Mutations in a nanobody designed against a STAS/SEC14 domain-containing protein

The target is a STAS/SEC14 domain-containing protein from a Flavobacteriales bacterium.

Target sequence: MAHDHIDTPVATVEYGDELVVVRFKAGVTLTVSGIVALLTARKRSVDRGPLPVLVLFPDDEMDFDLSMITTDHYKDHPVEGHSKALAWVTRNAHNDRFARLYFTYFPSPVPSAVFLEEAEARVWLRQVCG

Starting nanobody, numbered sequentially along the chain: QWQLVESGGGLVQAGGSLRLSCTASGFTISDLHLGWYRQTAGNEREWVALILDEDLSSYADSVKGRFTISRDNAKNTVYLQMNSLKPEDTAVYYCTAAKFLGIGNFEFYWGQGTPVTVSS

Backbone model:
Amino acid sequence: MAHDHIDTPVATVEYGDELVVVRFKAGVTLTVSGIVALLTARKRSVDRGPLPVLVLFPDDEMDFDLSMITTDHYKDHPVEGHSKALAWVTRNAHNDRFARLYFTYFPSPVPSAVFLEEAEARVWLRQVCG
Amino acid sequence: QWQLVESGGGLVQAGGSLRLSCTASGFTISDLHLGWYRQTAGNEREWVALILDEDLSSYADSVKGRFTISRDNAKNTVYLQMNSLKPEDTAVYYCTAAKFLGIGNFEFYWGQGTPVTVSS
């Protein structure tokens, strides 16, 4: 099977048969326009049906502007058609705080959870999507 | 009757430093997210720095390592320490605050701006 691999300004997306992996890039500031580009690219894959999504932060502390935590990114880019569940792997306390603040302000429309480590996120995705 | 008032701008030589202050009146900043933006003529405002309600800070790539955002909740003031200034840092600097009002809703406060000119 040929994997789809999409490169956007803020992240890469790899489509597997049973899992989508989104990798945020190190050294890149997250912006609303960057997230729009990522979600637009994700929308083009809806014919695959919804899959579990693993969202990987880099080991670096990611930078965000204020709009990243005050904008509902999914309102105009709904994820139910392509994402069965979202597991966020934040790797450090800085990234963890940003991710948890976002979901406090904008509850996820699909099952979602935040983890420090990738192994725990993968276990959780198997449990909820099973 | 809320206000955010910036101060500390001015003319400085390249390589120099300035400290911007932004003091709030009419509301308390302690539970708010605070930021600095800058704008040159004919351009949209550019994000510079953000400080969350619990001391986590974030910076634009162009200022990392040179600028530091901080807050003093007792003085109701947010600061931007700008070191190693470059001519491209020339802009009007605005402070901003965001207050969470409930799921999906925010109130934003903006100052009037303080000009910074960095001469070569």
């Amino acid at each position: 099977m040929a994997h789809d691999h999409i490169d956007t300004p803020v992240a890469t997306v790899e489509y597997g048969d049973e899992l989508v992996v989104v990798r945020f890039k190190a050294g890149v500031t997250l912006t609303v326009s960057g997230i729009v580009a990522l979600l637009t690219a994700r929308k083009r894959s809806v014919d695959r049906g919804p899959l579990p999504v693993l969202v990987l932060f880099p080991d670096d502390e990611m930078d965000f502007d204020l709009s990243m935590i005050t904008t509902d990114h999914y309102k105009d880019h709904p994820v139910e058609g392509h994402s069965k569940a979202l597991a966020w792997v934040t790797r450090n306390a800085h990234n963890d705080r940003f991710a948890r603040l976002y979901f406090t302000y904008f509850p996820s429309p699909v099952p979602s959870a935040v983890f420090l480590e990738e192994a725990e996120a993968r276990v959780w995705l198997r449990q909820v999507c099973g | 009757q809320w206000q955010l008032v910036e101060s500390g701008g001015g003319l400085v030589q390249a390589g120099g430093s300035l400290r911007l202050s932004c003091t709030a009146s009419g509301f308390t900043i302690s539970d708010l997210h605070l930021g600095w933006y800058r704008q040159t003529a004919g351009n949209e405002r550019e994000w510079v720095a953000l400080i969350l309600d619990e001391d986590l800070s974030s910076y634009a790539d162009s200022v990392k390592g040179r600028f530091t955002i901080s807050r003093d909740n007792a003085k109701n003031t947010v600061y931007l320490q700008m070191n190693s200034l470059k001519p491209e840092d020339t802009a009007v600097y605005y402070c901003t605050a965001a207050k969470f009002l409930g799921i999906g809703n925010f109130e934003f406060y903006w100052g009037q701006g303080t000009p910074v000119t960095v001469s070569s």

All structures here are computed, so every effect on binding is a prediction and not a measurement.

The first mutant carries S57→M in the binder's CDR2, where serine only grazes target D63 and H94. The mutation is predicted to be harmless but no help, and the starting sequence remains the working design. Methionine just brushes target H94, and binder F108 loses contact with target L66. This side chain probably contributes little to the interface.

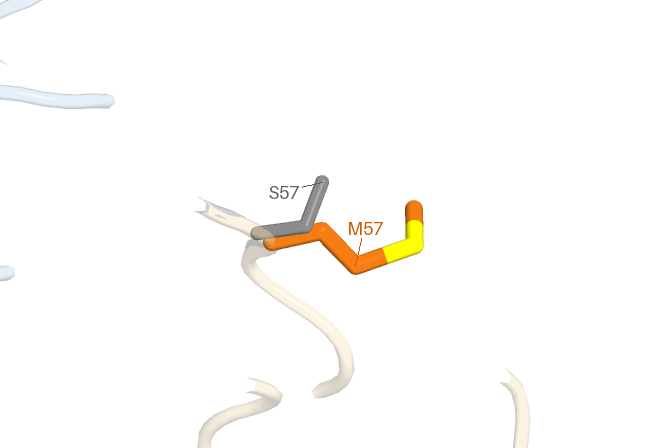
S57→M, with no target residue near enough to draw; close-ups show the old side chain in gray, the new one in orange and any target residues in blue. The close-ups each come from a single predicted structure, whose polar contacts are dashed; the text follows the consensus of the predictions, so the two can differ.

Next door, S58→N replaces a serine that lies against target D63 and hydrogen-bonds to both that residue and the backbone of target F64. Predicted affinity falls sharply. No reliable pose emerges, but the longer amide may be unable to make the short-range hydrogen bonds available to a hydroxyl.

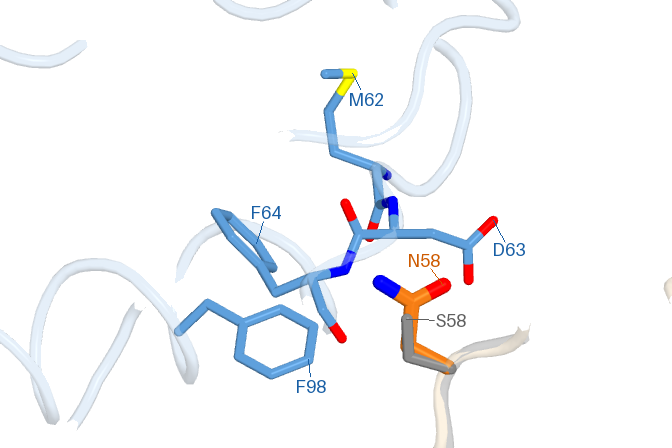
S58→N overlaid on the earlier pose, with target M62, D63, F64 and F98.

Three CDR3 mutations come together in T96→Y, F100→W and I103→W. The threonine lightly touches target L66, the phenylalanine rests on target Y105, and the isoleucine meets target P107. The calculation strongly disfavors this mutant and cannot place it with confidence. The added bulk may crowd the interface or distort the loop, although no single mutation can be blamed.

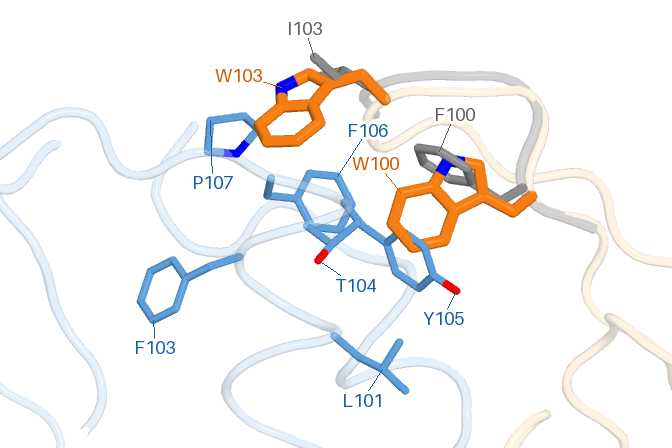
F100→W and I103→W overlaid on the earlier pose, near target T104, Y105, F106 and P107.

In CDR2, S58→T is paired with Y59→R. The serine hydrogen-bonds to target D63 and the F64 backbone, while the tyrosine bonds to D63 through its own backbone. The modelled interaction gets stronger, and both mutations enter the working design. T58 gives up the hydrogen bond to D63 but keeps the one to F64 and packs against both target residues. R59 retains the backbone bond and adds a salt bridge to D63. Either the extra packing or the charge pairing could account for the gain.

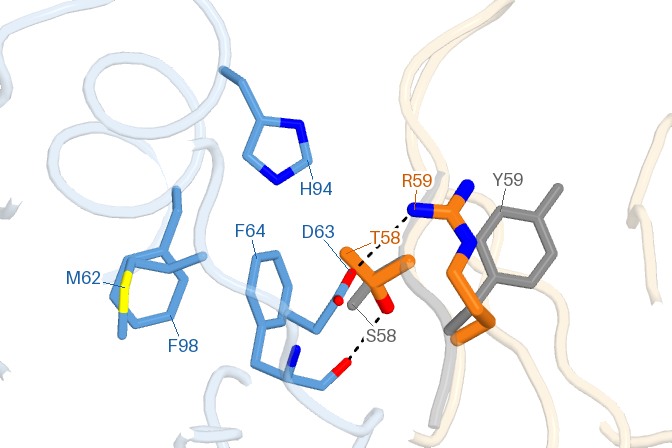
S58→T and Y59→R with target M62, D63, F64, H94 and F98.

The next mutant combines H33→I, T58→H and G104→F, one in each CDR. Binder H33 contacts target L66, I69, L101 and Y105, hydrogen-bonding to the last. T58 sits against target D63 and F64, and G104 pairs backbone to backbone with target Y105. The combination is far inferior by the score. With no dependable pose the cause is unresolved, though larger residues at 58 and 104 could obstruct close approaches to the target backbone.

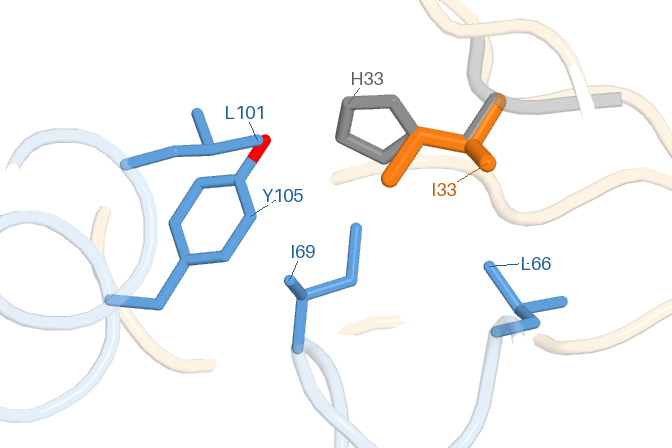
H33→I overlaid on the earlier pose, among target L66, I69, L101 and Y105.

H33→F alone changes the CDR1 histidine that lies among target L66, I69 and L101 and hydrogen-bonds to target Y105. It is predicted to be very harmful. Phenylalanine keeps these neighbors and reaches target T70, but cannot form the hydrogen bond. Binder L52 gains contact with target I69, while binder L50 leaves target D65 and R59 loses its salt bridge to target D63. The larger ring may fit only at the expense of the CDR2 contacts.

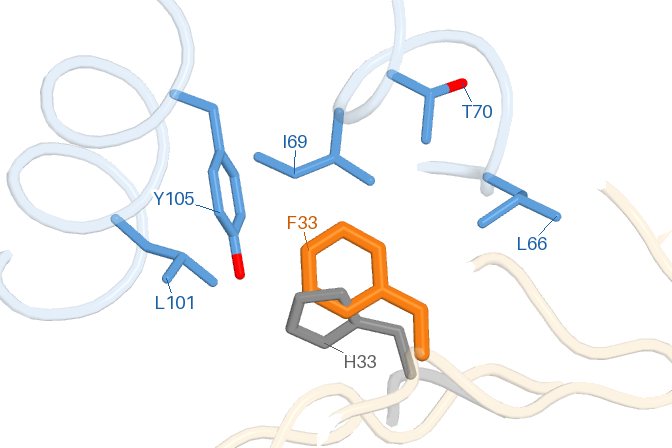
H33→F with target L66, I69, T70, L101 and Y105.

L50→F in CDR2 is joined by I103→P and F106→G in CDR3. Binder L50 covers target F64, D65 and L66, I103 touches target P107, and the binder's F106 lies against target T70, Y105 and F106. The modelled interaction gets much weaker. The nanobody shifts, leaving F50 on target L66 alone, P103 on target D72 and F106, and G106 without a steady partner. Binder W47 and L56 find new contacts, but H33 parts from target L66, I69 and L101. Adding a ring in one place while removing another plausibly unseats the binder.

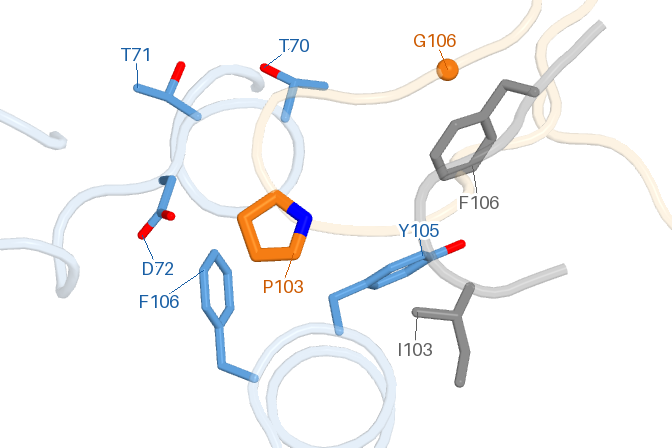
I103→P and F106→G, with the earlier binder overlaid on the new pose, near target T70, D72, Y105 and F106.

L56→E puts an acid in place of a CDR2 leucine that leans on target H94 and R97. Predicted affinity drops steeply, and the complex has no well-defined pose. Although the nearby arginine might seem a good partner for glutamate, the result suggests that nonpolar packing matters more here.

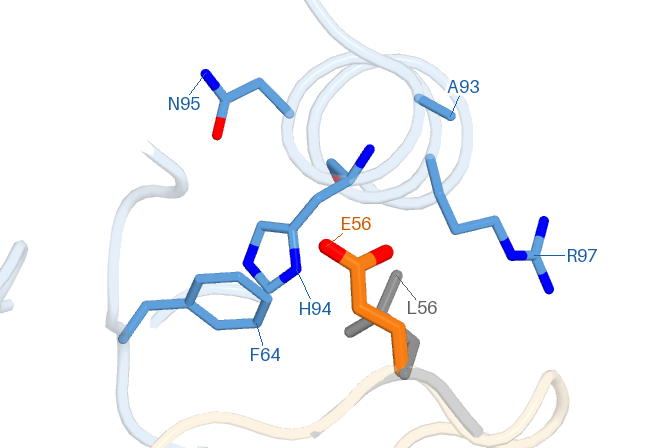
L56→E overlaid on the earlier pose, near target F64, H94 and R97.

T58→R and I103→M alter the threonine that hydrogen-bonds to the target's F64 backbone and the isoleucine beside target P107. The pair is heavily disfavored by the calculation, which settles on no clear arrangement. Arginine at 58 is the likelier culprit, given the result with asparagine there, but its effect is not isolated.

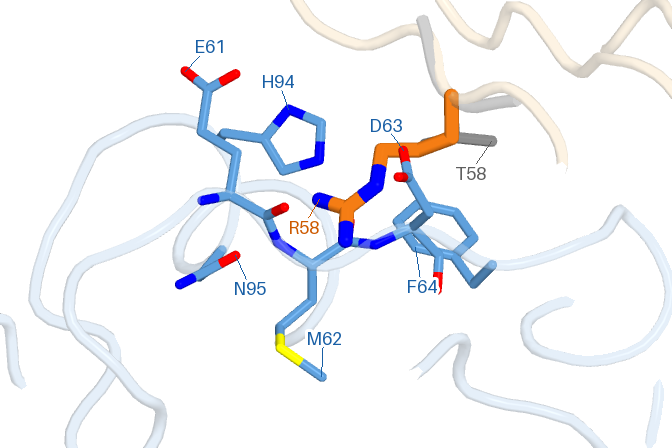
T58→R overlaid on the earlier pose, near target E61, M62, D63, F64 and H94.

Another double mutant, L56→Q with F106→T, changes the leucine on target H94 and R97 and the CDR3 ring on target T70, Y105 and F106. By the score it is far inferior to the working design. Its contacts cannot be assigned reliably, but both mutations trade hydrophobic surface for polar groups and probably sacrifice packing.

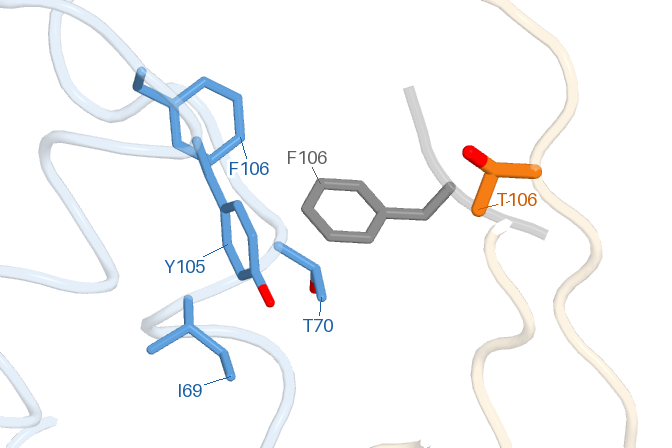
Binder F106→T overlaid on the earlier pose, with target I69, T70, Y105 and F106.

L50→R and G104→D introduce opposite charges, replacing the leucine over target F64, D65 and L66 and the glycine bonded to the backbone of target Y105. A large fall in predicted affinity follows, with no trustworthy pose. Burying charge beside largely hydrophobic residues may cost more than any pairing with target D65 could repay.

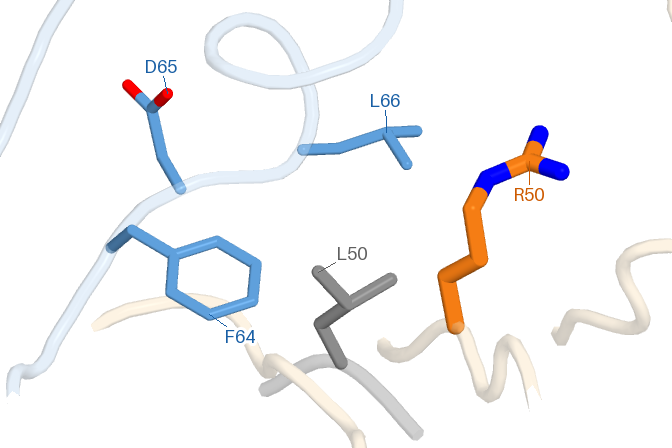
L50→R with target F64, D65 and L66.

D55→G removes a CDR2 side chain that has no lasting contact with the target. The calculation favors this mutant, which becomes the working design. Glycine makes no steady contact either, but neighboring L56 now reaches target F64, while binder H33 loses touch with target L66 and L101. These contacts do not clearly explain the gain. Glycine may let the loop turn with less strain.

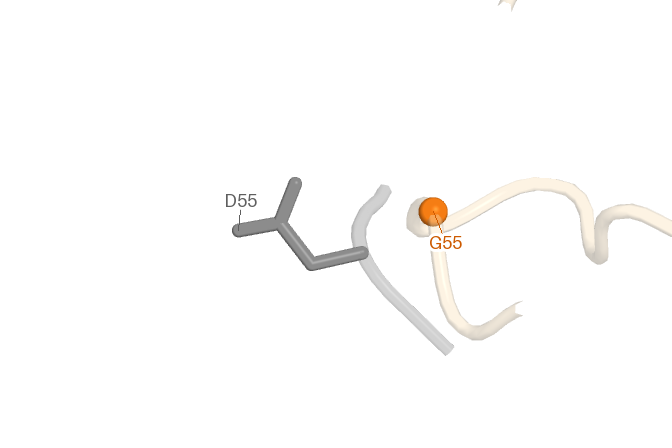
D55→G, with no target residue near enough to draw.

F108→N exchanges a CDR3 ring that rests on target L66 and T70 for a small amide. The modelled interaction becomes far weaker, and the binder's position is uncertain. Asparagine presumably cannot replace the hydrophobic cover that phenylalanine gives this target helix.

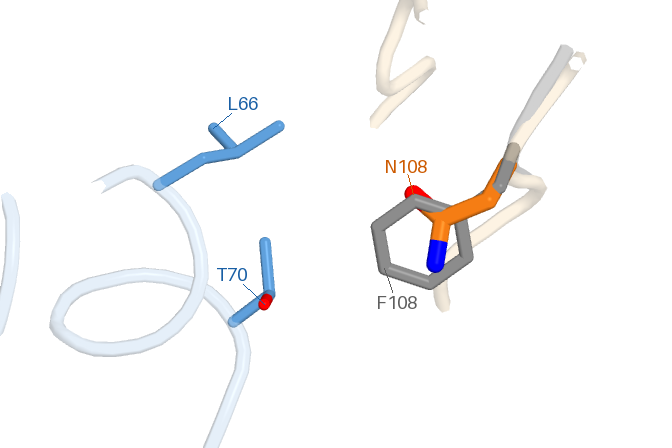
F108→N with target L66 and T70.

H33→P, L52→V and I103→P span all three CDRs. In the working design, H33 touches target I69 and Y105 and hydrogen-bonds to the latter, L52 contacts target F64 and L101, and I103 meets target P107. Predicted affinity rises, and all three mutations are carried forward. P33 nestles against target L66, I69 and Y105 without the hydrogen bond, V52 keeps target L101, and P103 keeps target P107. Binder W47 gains target D63 and L56 gains target F98, while binder E54 loses its packing and salt bridge with target R97. Compact nonpolar side chains may let the surfaces settle together, though the credit cannot be divided among them.

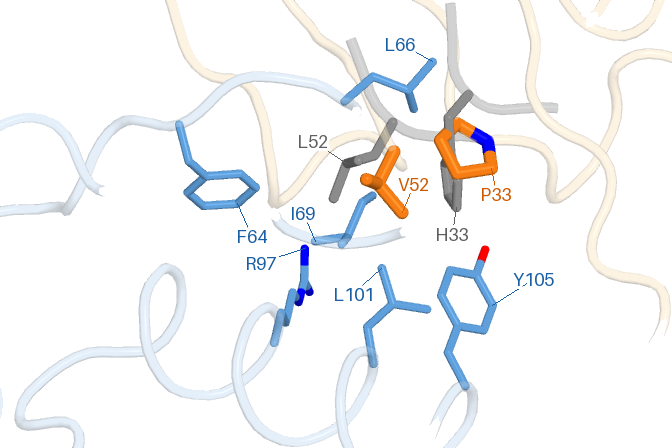
H33→P and L52→V with target F64, L66, I69, R97, L101 and Y105.

L50→F and T58→S change the leucine across target F64, D65 and L66 and the threonine against target D63 and F64. Together they are predicted to be very harmful. F50 keeps the same partners, S58 hydrogen-bonds to target D63 and the F64 backbone, and binder D61 gains a bond to target T29. However, threonine's packing is gone, and target D63 loses its contact with binder W47 as well as its hydrogen bond and salt bridge with R59. Since serine is accommodated in the starting design, the bulk of F50 is the likelier cause, but this remains an inference.

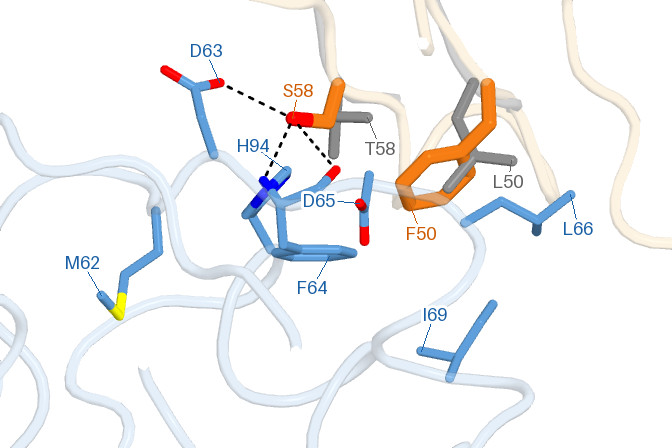
L50→F and T58→S near target D63, F64, D65, L66 and I69.

E54→Y replaces a CDR2 glutamate that no longer has a steady target partner. The mutant is inferior by the score and is not kept. Tyrosine also finds no stable contact. The backbone of binder G55 gains a hydrogen bond to target R97 while L56 loses target F98, so a small rearrangement of the loop may be responsible.

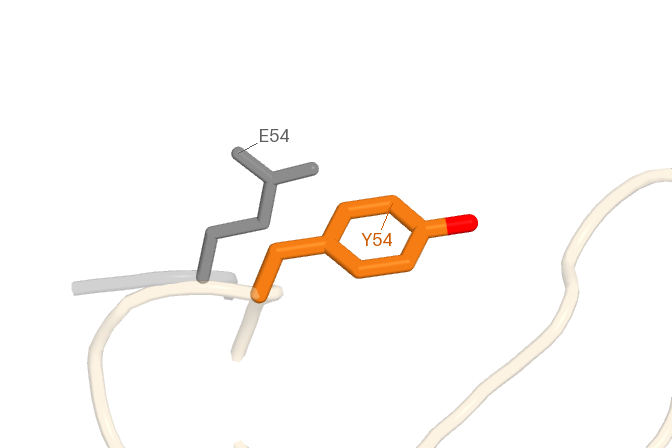
E54→Y, with no target residue near enough to draw.

The best design overall carries H33→P, L52→V, D55→G, S58→T, Y59→R and I103→P. It is far superior to the starting nanobody by the score, and its interface is predicted with confidence.

Final sequence: QWQLVESGGGLVQAGGSLRLSCTASGFTISDLPLGWYRQTAGNEREWVALIVDEGLSTRADSVKGRFTISRDNAKNTVYLQMNSLKPEDTAVYYCTAAKFLGPGNFEFYWGQGTPVTVSS

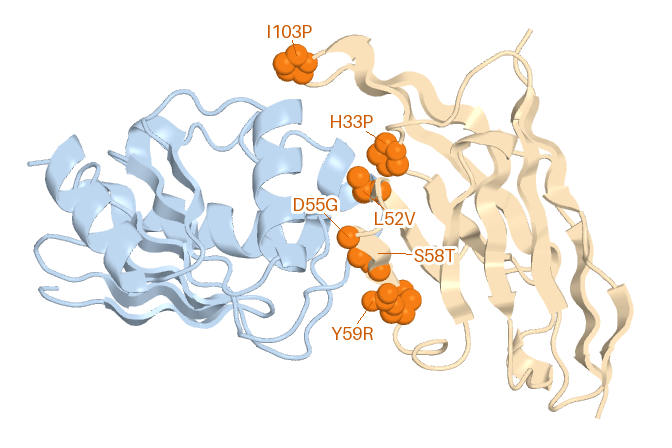
The final complex, with the target in pale blue, the binder in pale orange and the side chains that differ from the start as orange spheres.

The predictions favor a binder that covers the target's helical surface at L66, I69, T70, L101 and Y105 with well-fitted nonpolar side chains. Binder F100, F106 and F108 supply aromatic rings, with the most direct evidence for F108, and compact P33, V52 and P103 are favored as a set. Binder W47 and L50 cover the target around F64 and D65, while L56 lies among target F64, H94, R97 and F98. On the polar side, the calculation prefers a small hydroxyl residue at binder position 58 to bond to the target's F64 backbone, and glycine over aspartate at binder position 55. The best model pairs binder R59 and K64 with target D63, and binder D53 with target R97.

The predictions argue against phenylalanine at binder position 33, tyrosine at 54, polar replacements at 56 and 108, and residues larger than threonine at 58. Mutants that enlarge binder L50, replace G104 or remove the ring of the binder's F106 are also disfavored, although those changes appear only in combination with others.